# Substitutions in an antibody Fv against YjaB

The target was the bacterial putative N-acetyltransferase YjaB: MIRKFETRDTESIVDVWLSASKLAHPFLSDSFLKKETDNVRNLYLPNAETWVADVDGSVVGFIALLGNEVGGLFVDPHFHGRKLGKALVDQAVSLHGLIELEVFKHNKIGRKFYARYGFEKISEGYNDMSEQFVLRLRYSA

The starting Fv, with its heavy chain (HC) and light chain (LC) each numbered sequentially, was: VH: QITLKESGPTLVKPTQTLTLTCTFSGFSYSPFGSIESWIRQPPGKALEWLASIVLANAKKYNPSLKSRLTVTKDTSKNQVVLTMTNMDPVDTATYYCARVDDTGLPYWGQGTLVTVSS VL: DIQMTQSPSSLSTSVGDRVTITCRASQDINNKLAWYQQKPGKAPKLLIYDASKLESGVASRFSGSGSGTDFTFTISSLQPEDVATYFCQQYNTLLLTFGQGTKLEIK

The two are predicted to dock like this:
């Protein structure tokens, strides 16, 4: 079930974020992860439109939005293959019609998901801070 | 570690458009990207927030200046660009870029003084 | 947007004195209030966040208190190096706003 974020979901979202981030980005340091969980709790979630995937009372995925910009889409790796990512993006598309996001060029899992969903690449660039190429993607309903 | 540096003209004539660039660096991956802000301070006066950019494209502007401001971010270059139209001598100030996190503004650039005079 | 009203605008006191600066928000800011020190020609330096939490590396003579809309910054015993301008700032929303500042001088 896709439902709106509630403050009680905060620690479940942090757990999903950590699990999915370790899978997609295995080189993140512990100190970076600690600081980013504080930012997720205290800065981004209070200021974002967030929808959660609730499976039998457990929050196992979320999508966080700032306007039509997707700031994060994360699904617990143990729940991959259940179309929860699609359901979360469907919710964002139903509300906003057009959404945009950035994805690392090396993120093969994410890129395959977005391509299958129907996102189109609108630009590509190198990010010196992450030392990675980044794609900007767009989807219009 | 995060660093920020402002660059651009230090002297602008009245009515001209000011363009300032903030170049930031440091390893940072976030589910929401990063938040950079532009803040100015006229000599001897209070700090005034101008604009913020969240992720690549989500923008917030000071309502009193919104018609004159444009902020953009190029994540490939780690740059945030502020454009302010129709400059006036009252806009003479030190312009800072800064990064927002859950503690407020822990990271500031050194600032650049922009003087507006004929 | 959220207005921040800071007082006093200036303060002149002696080394060793207790310094108190106040900041009022126009609405509840969920304790998302920071205090900054700014020396001439320098960018502001974060001292206190979440109304009362001391930033790493900041001297223990600095403190903050308050909640809701009314906040206080204190220097327990003024030192010569504390001569600066002090600002409050709310970050409960992404429309960041600052107090007008308090210029602190030594007599």
């Amino acid at each position: 079930m896709i439902r709106k974020f509630e403050t009680r979901d905060t620690e479940s979202i942090v757990d999903v974020w950590l699990s999915a981030s370790k899978l997609a980005h295995p080189f993140l340091s512990d100190s970076f992860l600690k600081k980013e969980t504080d930012n997720v709790r205290n800065l981004y979630l209070p200021n974002a439109e967030t929808w959660v995937a609730d499976v039998d009372g457990s929050v196992v995925g979320f999508i966080a939005l700032l306007g039509n910009e997707v700031g994060g889409l994360f699904v617990d790796p143990h729940f991959h293959g259940r179309k929860l990512g699609k359901a979360l993006v469907d919710q964002a598309v139903s509300l906003h019609g057009l959404i945009e996001l950035e994805v690392f060029k090396h993120n093969k899992i994410g890129r395959k998901f977005y391509a299958r969903y129907g996102f189109e690449k609108i630009s590509e660039g190198y990010n010196d801070m992450s030392e990675q190429f980044v794609l900007r993607l767009r989807y219009s309903a | 570690q995060i660093t920020l540096k402002e660059s651009g003209p230090t002297l602008v004539k009245p009515t001209q458009t000011l363009t300032l660039t903030c170049t930031f660096s440091g390893f940072s991956y976030s589910p929401f990207g990063s938040i950079e802000s532009w803040i100015r301070q006229p000599p001897g006066k209070a700090l005034e927030w101008l604009a913020s950019i969240v992720l690549a494209n989500a923008k917030k502007y000071n309502p009193s200046l919104k018609s004159r401001l444009t902020v953009t971010k190029d994540t490939s270059k780690n740059q945030v660009v502020l454009t302010m139209t129709n400059m006036d001598p009252v806009d003479t100030a030190t312009y800072y870029c800064a990064r927002v996190d859950d503690t407020g503004l822990p990271y500031w650039g050194q600032g650049t003084l922009v003087t507006v005079s004929s | 947007d959220i207005q921040m009203t800071q007082s006093p605008s200036s303060l002149s006191t002696s080394v060793g004195d207790r310094v108190t600066i106040t900041c009022r928000a126009s609405q509840d800011i969920n304790n998302k209030l920071a205090w900054y020190q700014q020396k001439p020609g320098k960018a502001p330096k974060l001292l206190i966040y979440d109304a009362s939490k001391l930033e790493s590396g900041v001297a223990s003579r600095f403190s903050g208190s308050g909640s809701g809309t009314d906040f206080t910054f204190t220097i327990s015993s003024l030192q010569p190096e504390d001569v600066a301008t002090y600002f409050c700032q709310q970050y409960n929303t992404l429309l960041l706003t600052f107090g007008q500042g308090t210029k602190l001088e030594i007599k």

All structures here were computer models, and all binding outcomes were predicted from them rather than measured.

## HC A to N at position 56

HC A56, in CDR-H2, lightly touched target E69, E102 and R136. With asparagine there, the mutant ranked about level with the starting design, which remained the running best. The new amide only grazed target E69 and E102, so its hydrogen-bonding capacity apparently went unused.

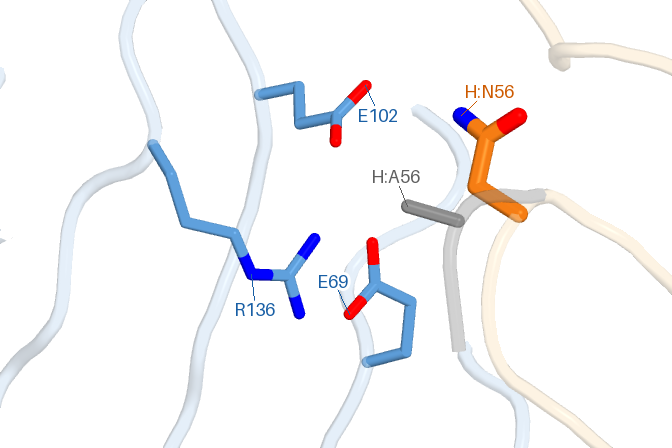
HC A to N at position 56, with the old side chain in gray, the new one in orange and target E69, E102 and R136 in blue. Dashes in these pictures mark polar contacts in a single prediction; the text counts only contacts that most of the models share.

## HC N to S at position 57

Serine replaced HC N57, a CDR-H2 residue in faint contact with target E69 and R136. The prediction hardly moved, and asparagine stayed. The serine hydrogen-bonded to target E69 through both backbone and side chain, but such bonds may do little more than replace those made with water.

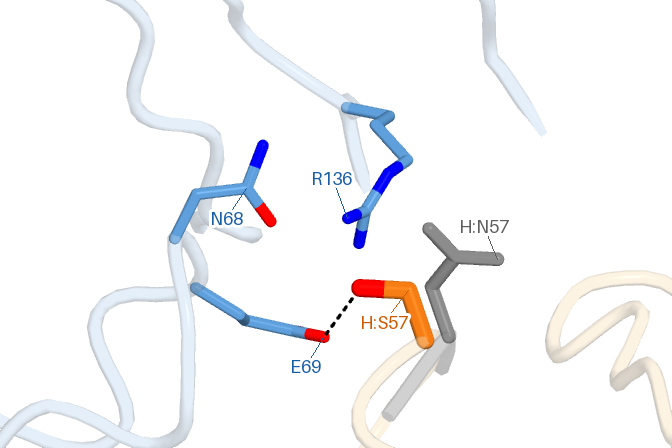
HC N to S at position 57, beside target N68, E69 and R136.

## HC S to W at position 28

In CDR-H1, HC S28 rested against target F32 before it was changed to tryptophan. No clear gain or loss was predicted, and the substitution was set aside. The large ring lay against target N127 instead, seemingly trading one contact for another of similar worth.

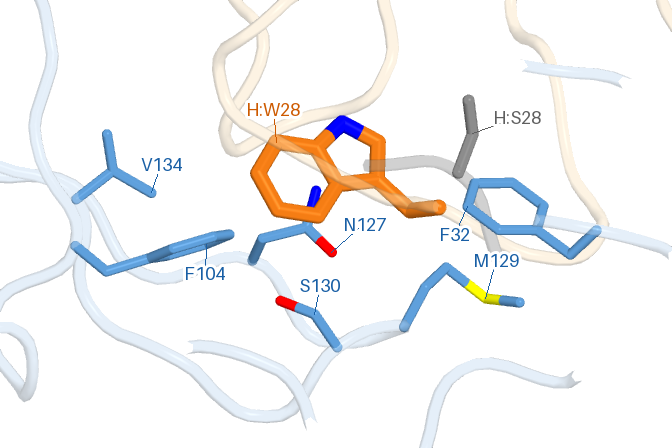
HC S to W at position 28, among target F32, F104, N127, M129, S130 and V134.

## HC R to Y at position 99

HC R99, at the base of CDR-H3, only brushed target M129. The tyrosine mutant ranked far worse than the running best and was dropped. It could not be placed reliably on the target. The faint original contact did not explain this, though arginine may have supported the shape of the binding loops.

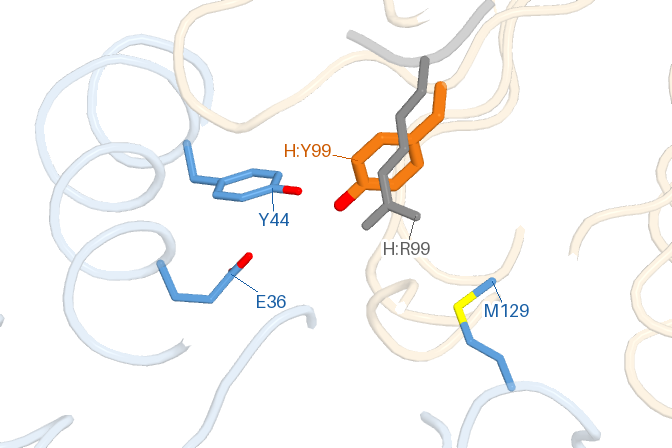
HC R to Y at position 99, overlaid on the earlier design's pose, with target E36, Y44 and M129.

## HC Y to L at position 29

Leucine took the place of HC Y29, whose ring in CDR-H1 lay against target H25, L28 and F104. The mutant came out about even in the prediction, so tyrosine stayed. Leucine kept target H25 and L28 and exchanged F104 for F32, while HC S30 lost its hydrogen bond to target E36. This largely nonpolar patch seemed to accept an aliphatic side chain about as readily as an aromatic one.

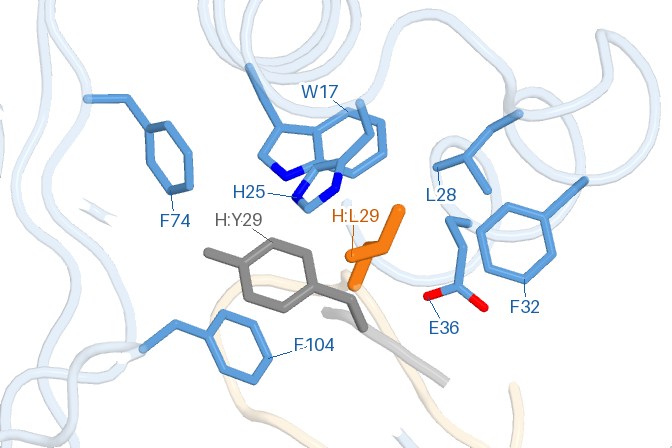
HC Y to L at position 29, with target residues including H25, L28, F32 and F104.

## HC R to V at position 99

HC R99, with its marginal contact to target M129, was next changed to valine. The result was a large predicted loss, and arginine was retained. Again no dependable bound arrangement emerged. Since neither a large aromatic nor a small branched residue could stand in, arginine's charge or hydrogen bonding probably mattered, perhaps within the Fv itself.

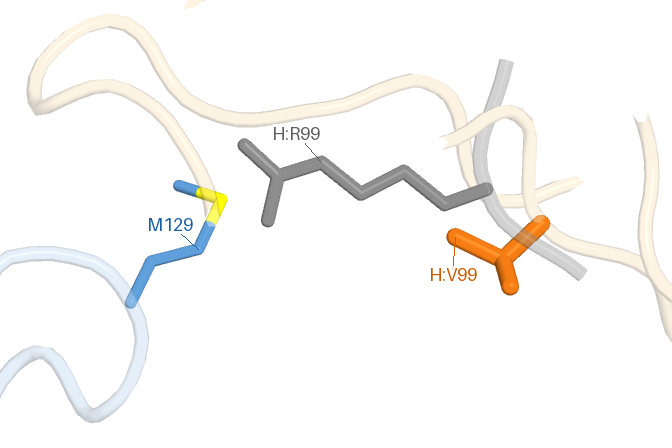
HC R to V at position 99, near target M129.

## HC S to P at position 28

Proline was substituted for HC S28, the CDR-H1 neighbor of target F32. This mutant ranked far better and became the running best. Proline kept that contact, while HC P31 gained packing against target S21 and L33, and the backbone of HC S34 hydrogen-bonded to target Y44. A salt bridge from HC D102 to target K35 was lost. Unlike serine or tryptophan, proline restricts the backbone, and it plausibly held the loop in a shape that fitted the target.

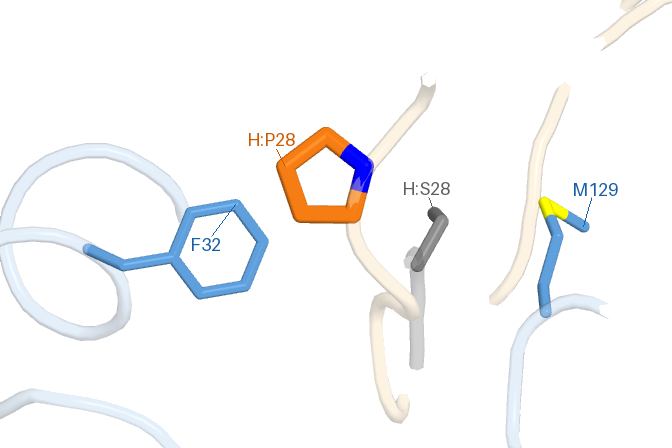
HC S to P at position 28, beside target F32 and M129.

## HC D to K at position 101

HC D101, in CDR-H3, grazed target N39 and L43 in the running best. Reversing its charge with lysine was expected to reduce affinity sharply, and the substitution was discarded. The modeled complex was too uncertain to supply new contacts. The aspartate had paired with target K35 in the starting design, so repulsion between lysines was one possible cause.

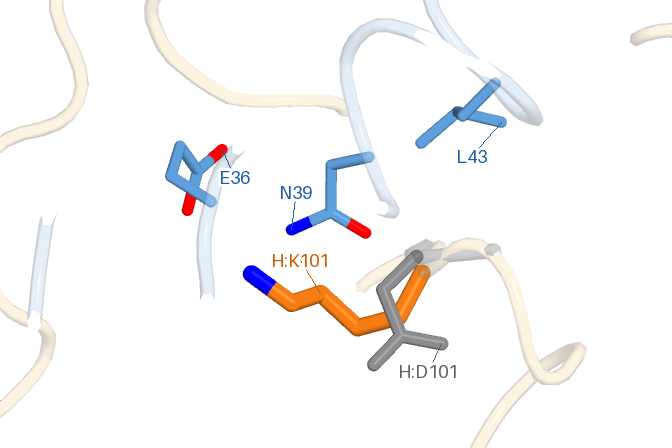
HC D to K at position 101, with target E36, N39 and L43.

## LC N to S at position 30

LC N30, in CDR-L1, had no consistent contact with the target. Its serine mutant was roughly equal by the score and was not kept. Serine made no lasting contact either, and despite some added HC packing, the position probably lay too far away to matter.

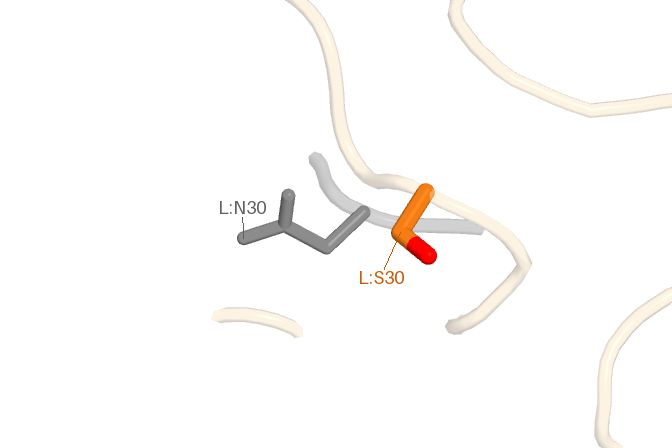
LC N to S at position 30, with no target residue near enough to draw.

## HC N to E at position 57

Glutamate replaced HC N57, which now sat at the fringe of target E69, E100 and R136. The mutant came out behind in the prediction, leaving the running best unchanged. It formed a salt bridge with target R136 and a backbone hydrogen bond to target E69, but also brought its charge close to target E100. That repulsion, along with lost CDR-H1 contacts to target S21 and Y44, may have outweighed the new bonds.

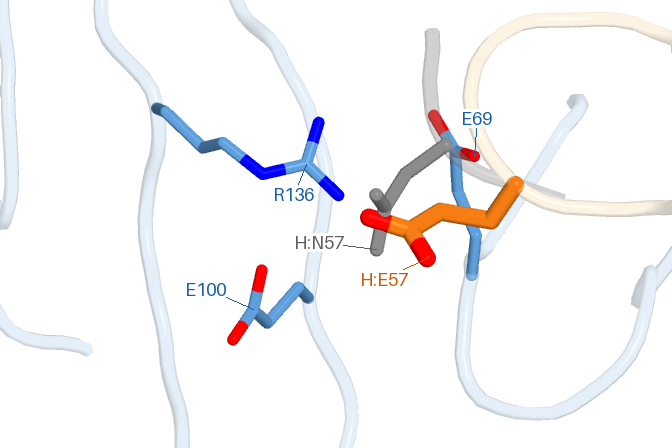
HC N to E at position 57, among target E69, E100 and R136.

## HC D to L at position 102

HC D102, in CDR-H3, lay against target D38 despite their like charges, and its backbone hydrogen-bonded to target N39. Changing it to leucine gave a mutant far inferior by the score, so aspartate stayed. No trustworthy binding geometry was obtained. Removing an apparent charge conflict evidently did not suffice, perhaps because a greasy side chain suited this polar stretch of helix poorly.

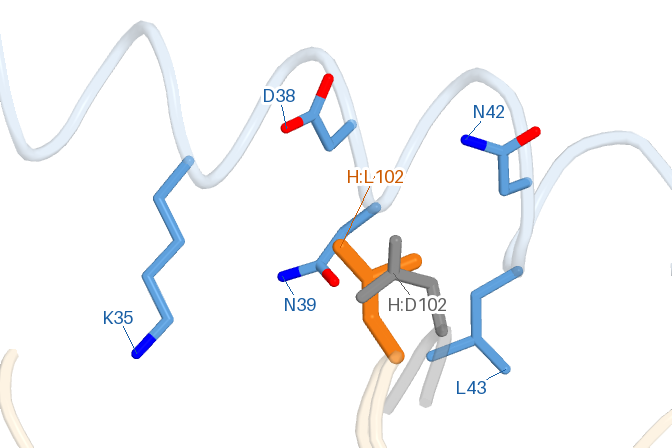
HC D to L at position 102, facing target K35, D38, N39, N42 and L43.

## HC P to M at position 31

HC P31, in CDR-H1, nestled among target W17, S21, H25, L28 and L33. Methionine in its place ranked worse and was not carried forward. It kept target W17 and H25 and reached F32 and F74, but gave up the others. The backbone bond from HC S34 to target Y44 also disappeared, suggesting that the longer, more flexible residue unsettled the loop.

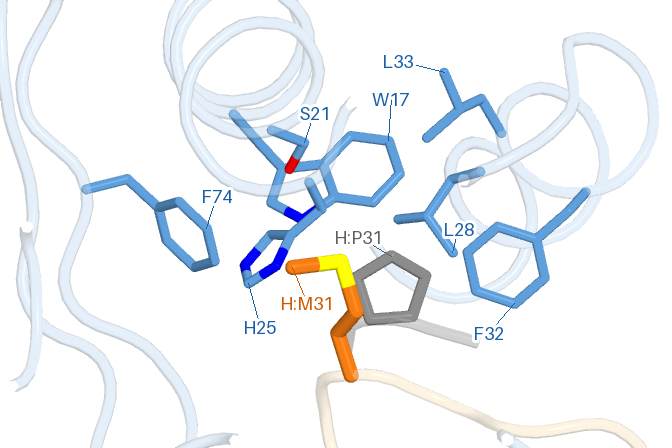
HC P to M at position 31, among target W17, S21, H25, L28, F32, L33 and F74.

## HC K to V at position 60

Valine replaced HC K60, a CDR-H2 residue with no consistent target contact. A predicted gain made this mutant the running best. Valine itself only brushed target L66, but the HC N57 backbone now hydrogen-bonded to target E69, HC A58 packed against that same residue, and HC T75 bonded to the backbone of target Y126. Some packing against target L66 and G125 was lost. The benefit was probably indirect, with the beta-branched valine steadying the strand leaving CDR-H2.

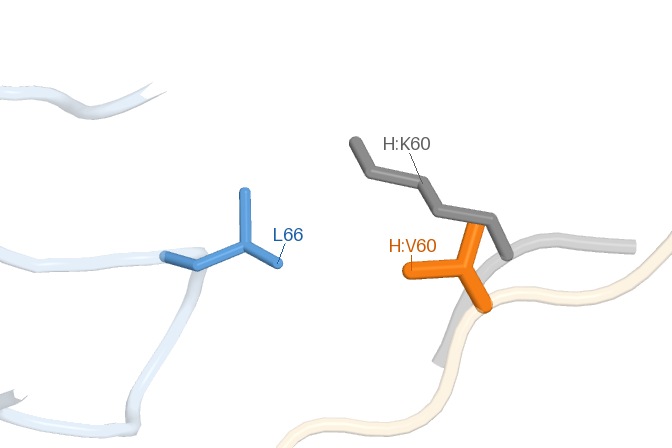
HC K to V at position 60, near target L66.

## HC P to V at position 31

HC P31, still surrounded by target W17, S21, H25, L28 and L33, was changed to valine. The mutant came out far behind in the prediction, and proline was retained. Valine packed only against target W17, and HC S34 again lost its bond to target Y44. Salt bridges from HC D101 and D102 to target K35 did not compensate. Like the methionine result, this implied that the pocket favored proline's shape and rigidity over hydrophobicity alone.

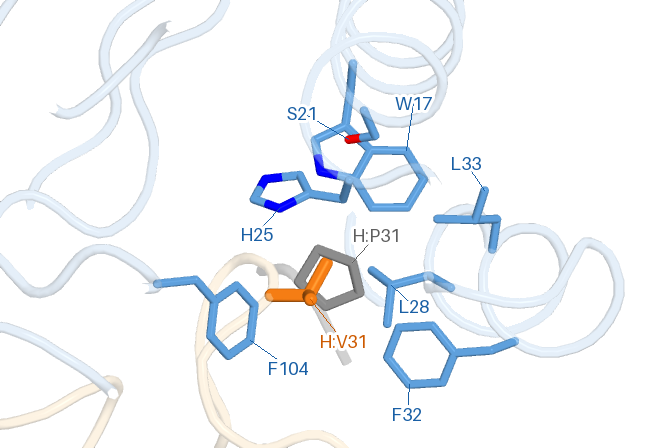
HC P to V at position 31, with target residues including W17, S21, H25, L28 and L33.

## HC L to F at position 55

HC L55, in CDR-H2, leaned on target Y44 and G71. Substituting phenylalanine was expected to enhance affinity, and the mutant became the running best. The ring kept those partners and added target L65 and L66. HC P31 also reached target F74, and HC F32 reached target G71 and G72, although HC Y29 and T75 lost some contacts. The broader side chain likely filled the space over the target's strands more completely.

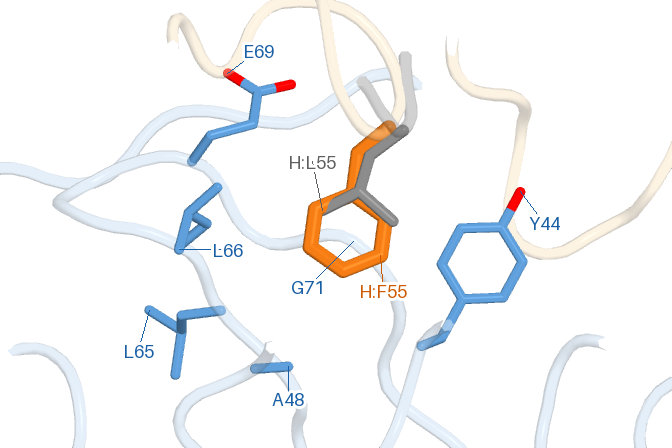
HC L to F at position 55, among target Y44, A48, L65, L66, E69 and G71.

## HC G to L at position 26

Leucine replaced HC G26, which skimmed target M129 from the start of CDR-H1. Predicted affinity was essentially unchanged, and glycine stayed. Leucine made only the same glancing contact, so the extra bulk apparently found nothing to fill.

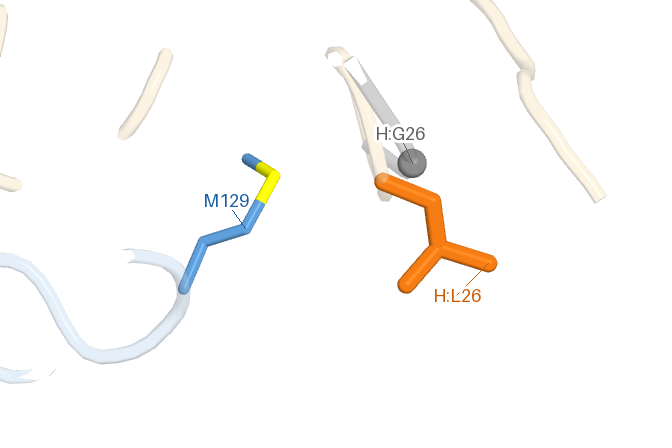
HC G to L at position 26, beside target M129.

## LC L to V at position 94

LC L94, in CDR-L3, rested on target N47 and was shortened to valine. The mutant was inferior by the score and was dropped. Valine still touched target N47 and added a backbone hydrogen bond to it. However, HC P31 and F32 lost packing against target F74 and G72, respectively, and HC T75 exchanged its bond to target E102 for other contacts. The shorter side chain may have tilted the Fv into a poorer fit.

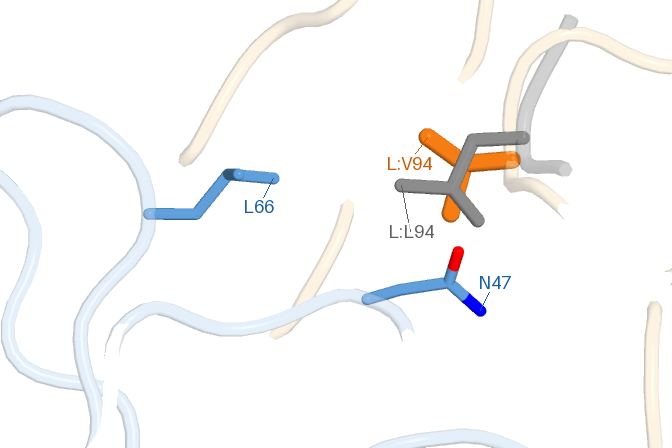
LC L to V at position 94, with target N47 and L66.

## The resulting design

The overall best design carried three HC substitutions: S to P at position 28, L to F at position 55 and K to V at position 60. It ranked far better than the start, and its interface was predicted with confidence.

Its sequence was: VH: QITLKESGPTLVKPTQTLTLTCTFSGFPYSPFGSIESWIRQPPGKALEWLASIVFANAKVYNPSLKSRLTVTKDTSKNQVVLTMTNMDPVDTATYYCARVDDTGLPYWGQGTLVTVSS VL: DIQMTQSPSSLSTSVGDRVTITCRASQDINNKLAWYQQKPGKAPKLLIYDASKLESGVASRFSGSGSGTDFTFTISSLQPEDVATYFCQQYNTLLLTFGQGTKLEIK

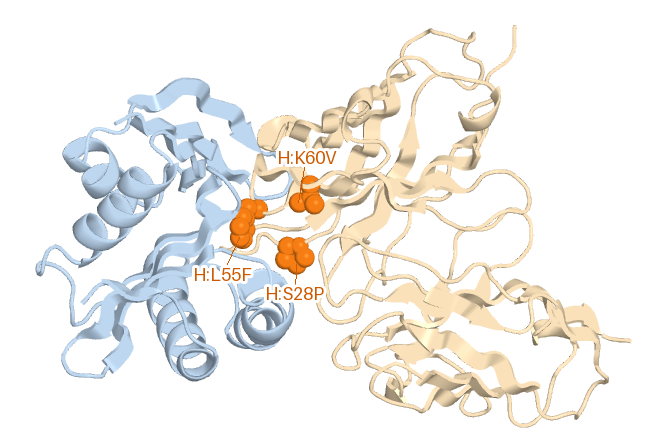
The whole final complex, with the target in pale blue, the binder in pale orange and the side chains that differ from the start as orange spheres.

## What YjaB wanted from a binder

The predictions favored an interface carried by CDR-H1 and CDR-H2. They preferred proline at HC 28, against target F32, and at HC 31, in the pocket around target W17, whereas HC 29 accepted tyrosine or leucine. An aromatic ring at HC 55 joined HC F32 around target Y44 and G71, and valine was preferred to lysine at HC 60. Framework residues HC T75, S76 and N78 extended the contact surface but were never varied.

The predictions also favored keeping the charged HC R99, D101 and D102, as well as leucine at LC 94, however modest their contacts looked. The substitutions to avoid were those that removed HC P31, put hydrophobic residues at HC 99 or 102, reversed the charge at HC 101, or placed an acid at HC 57 beside target E100. Overall, close packing and, by inference, loop shape counted for more than an added hydrogen bond or salt bridge.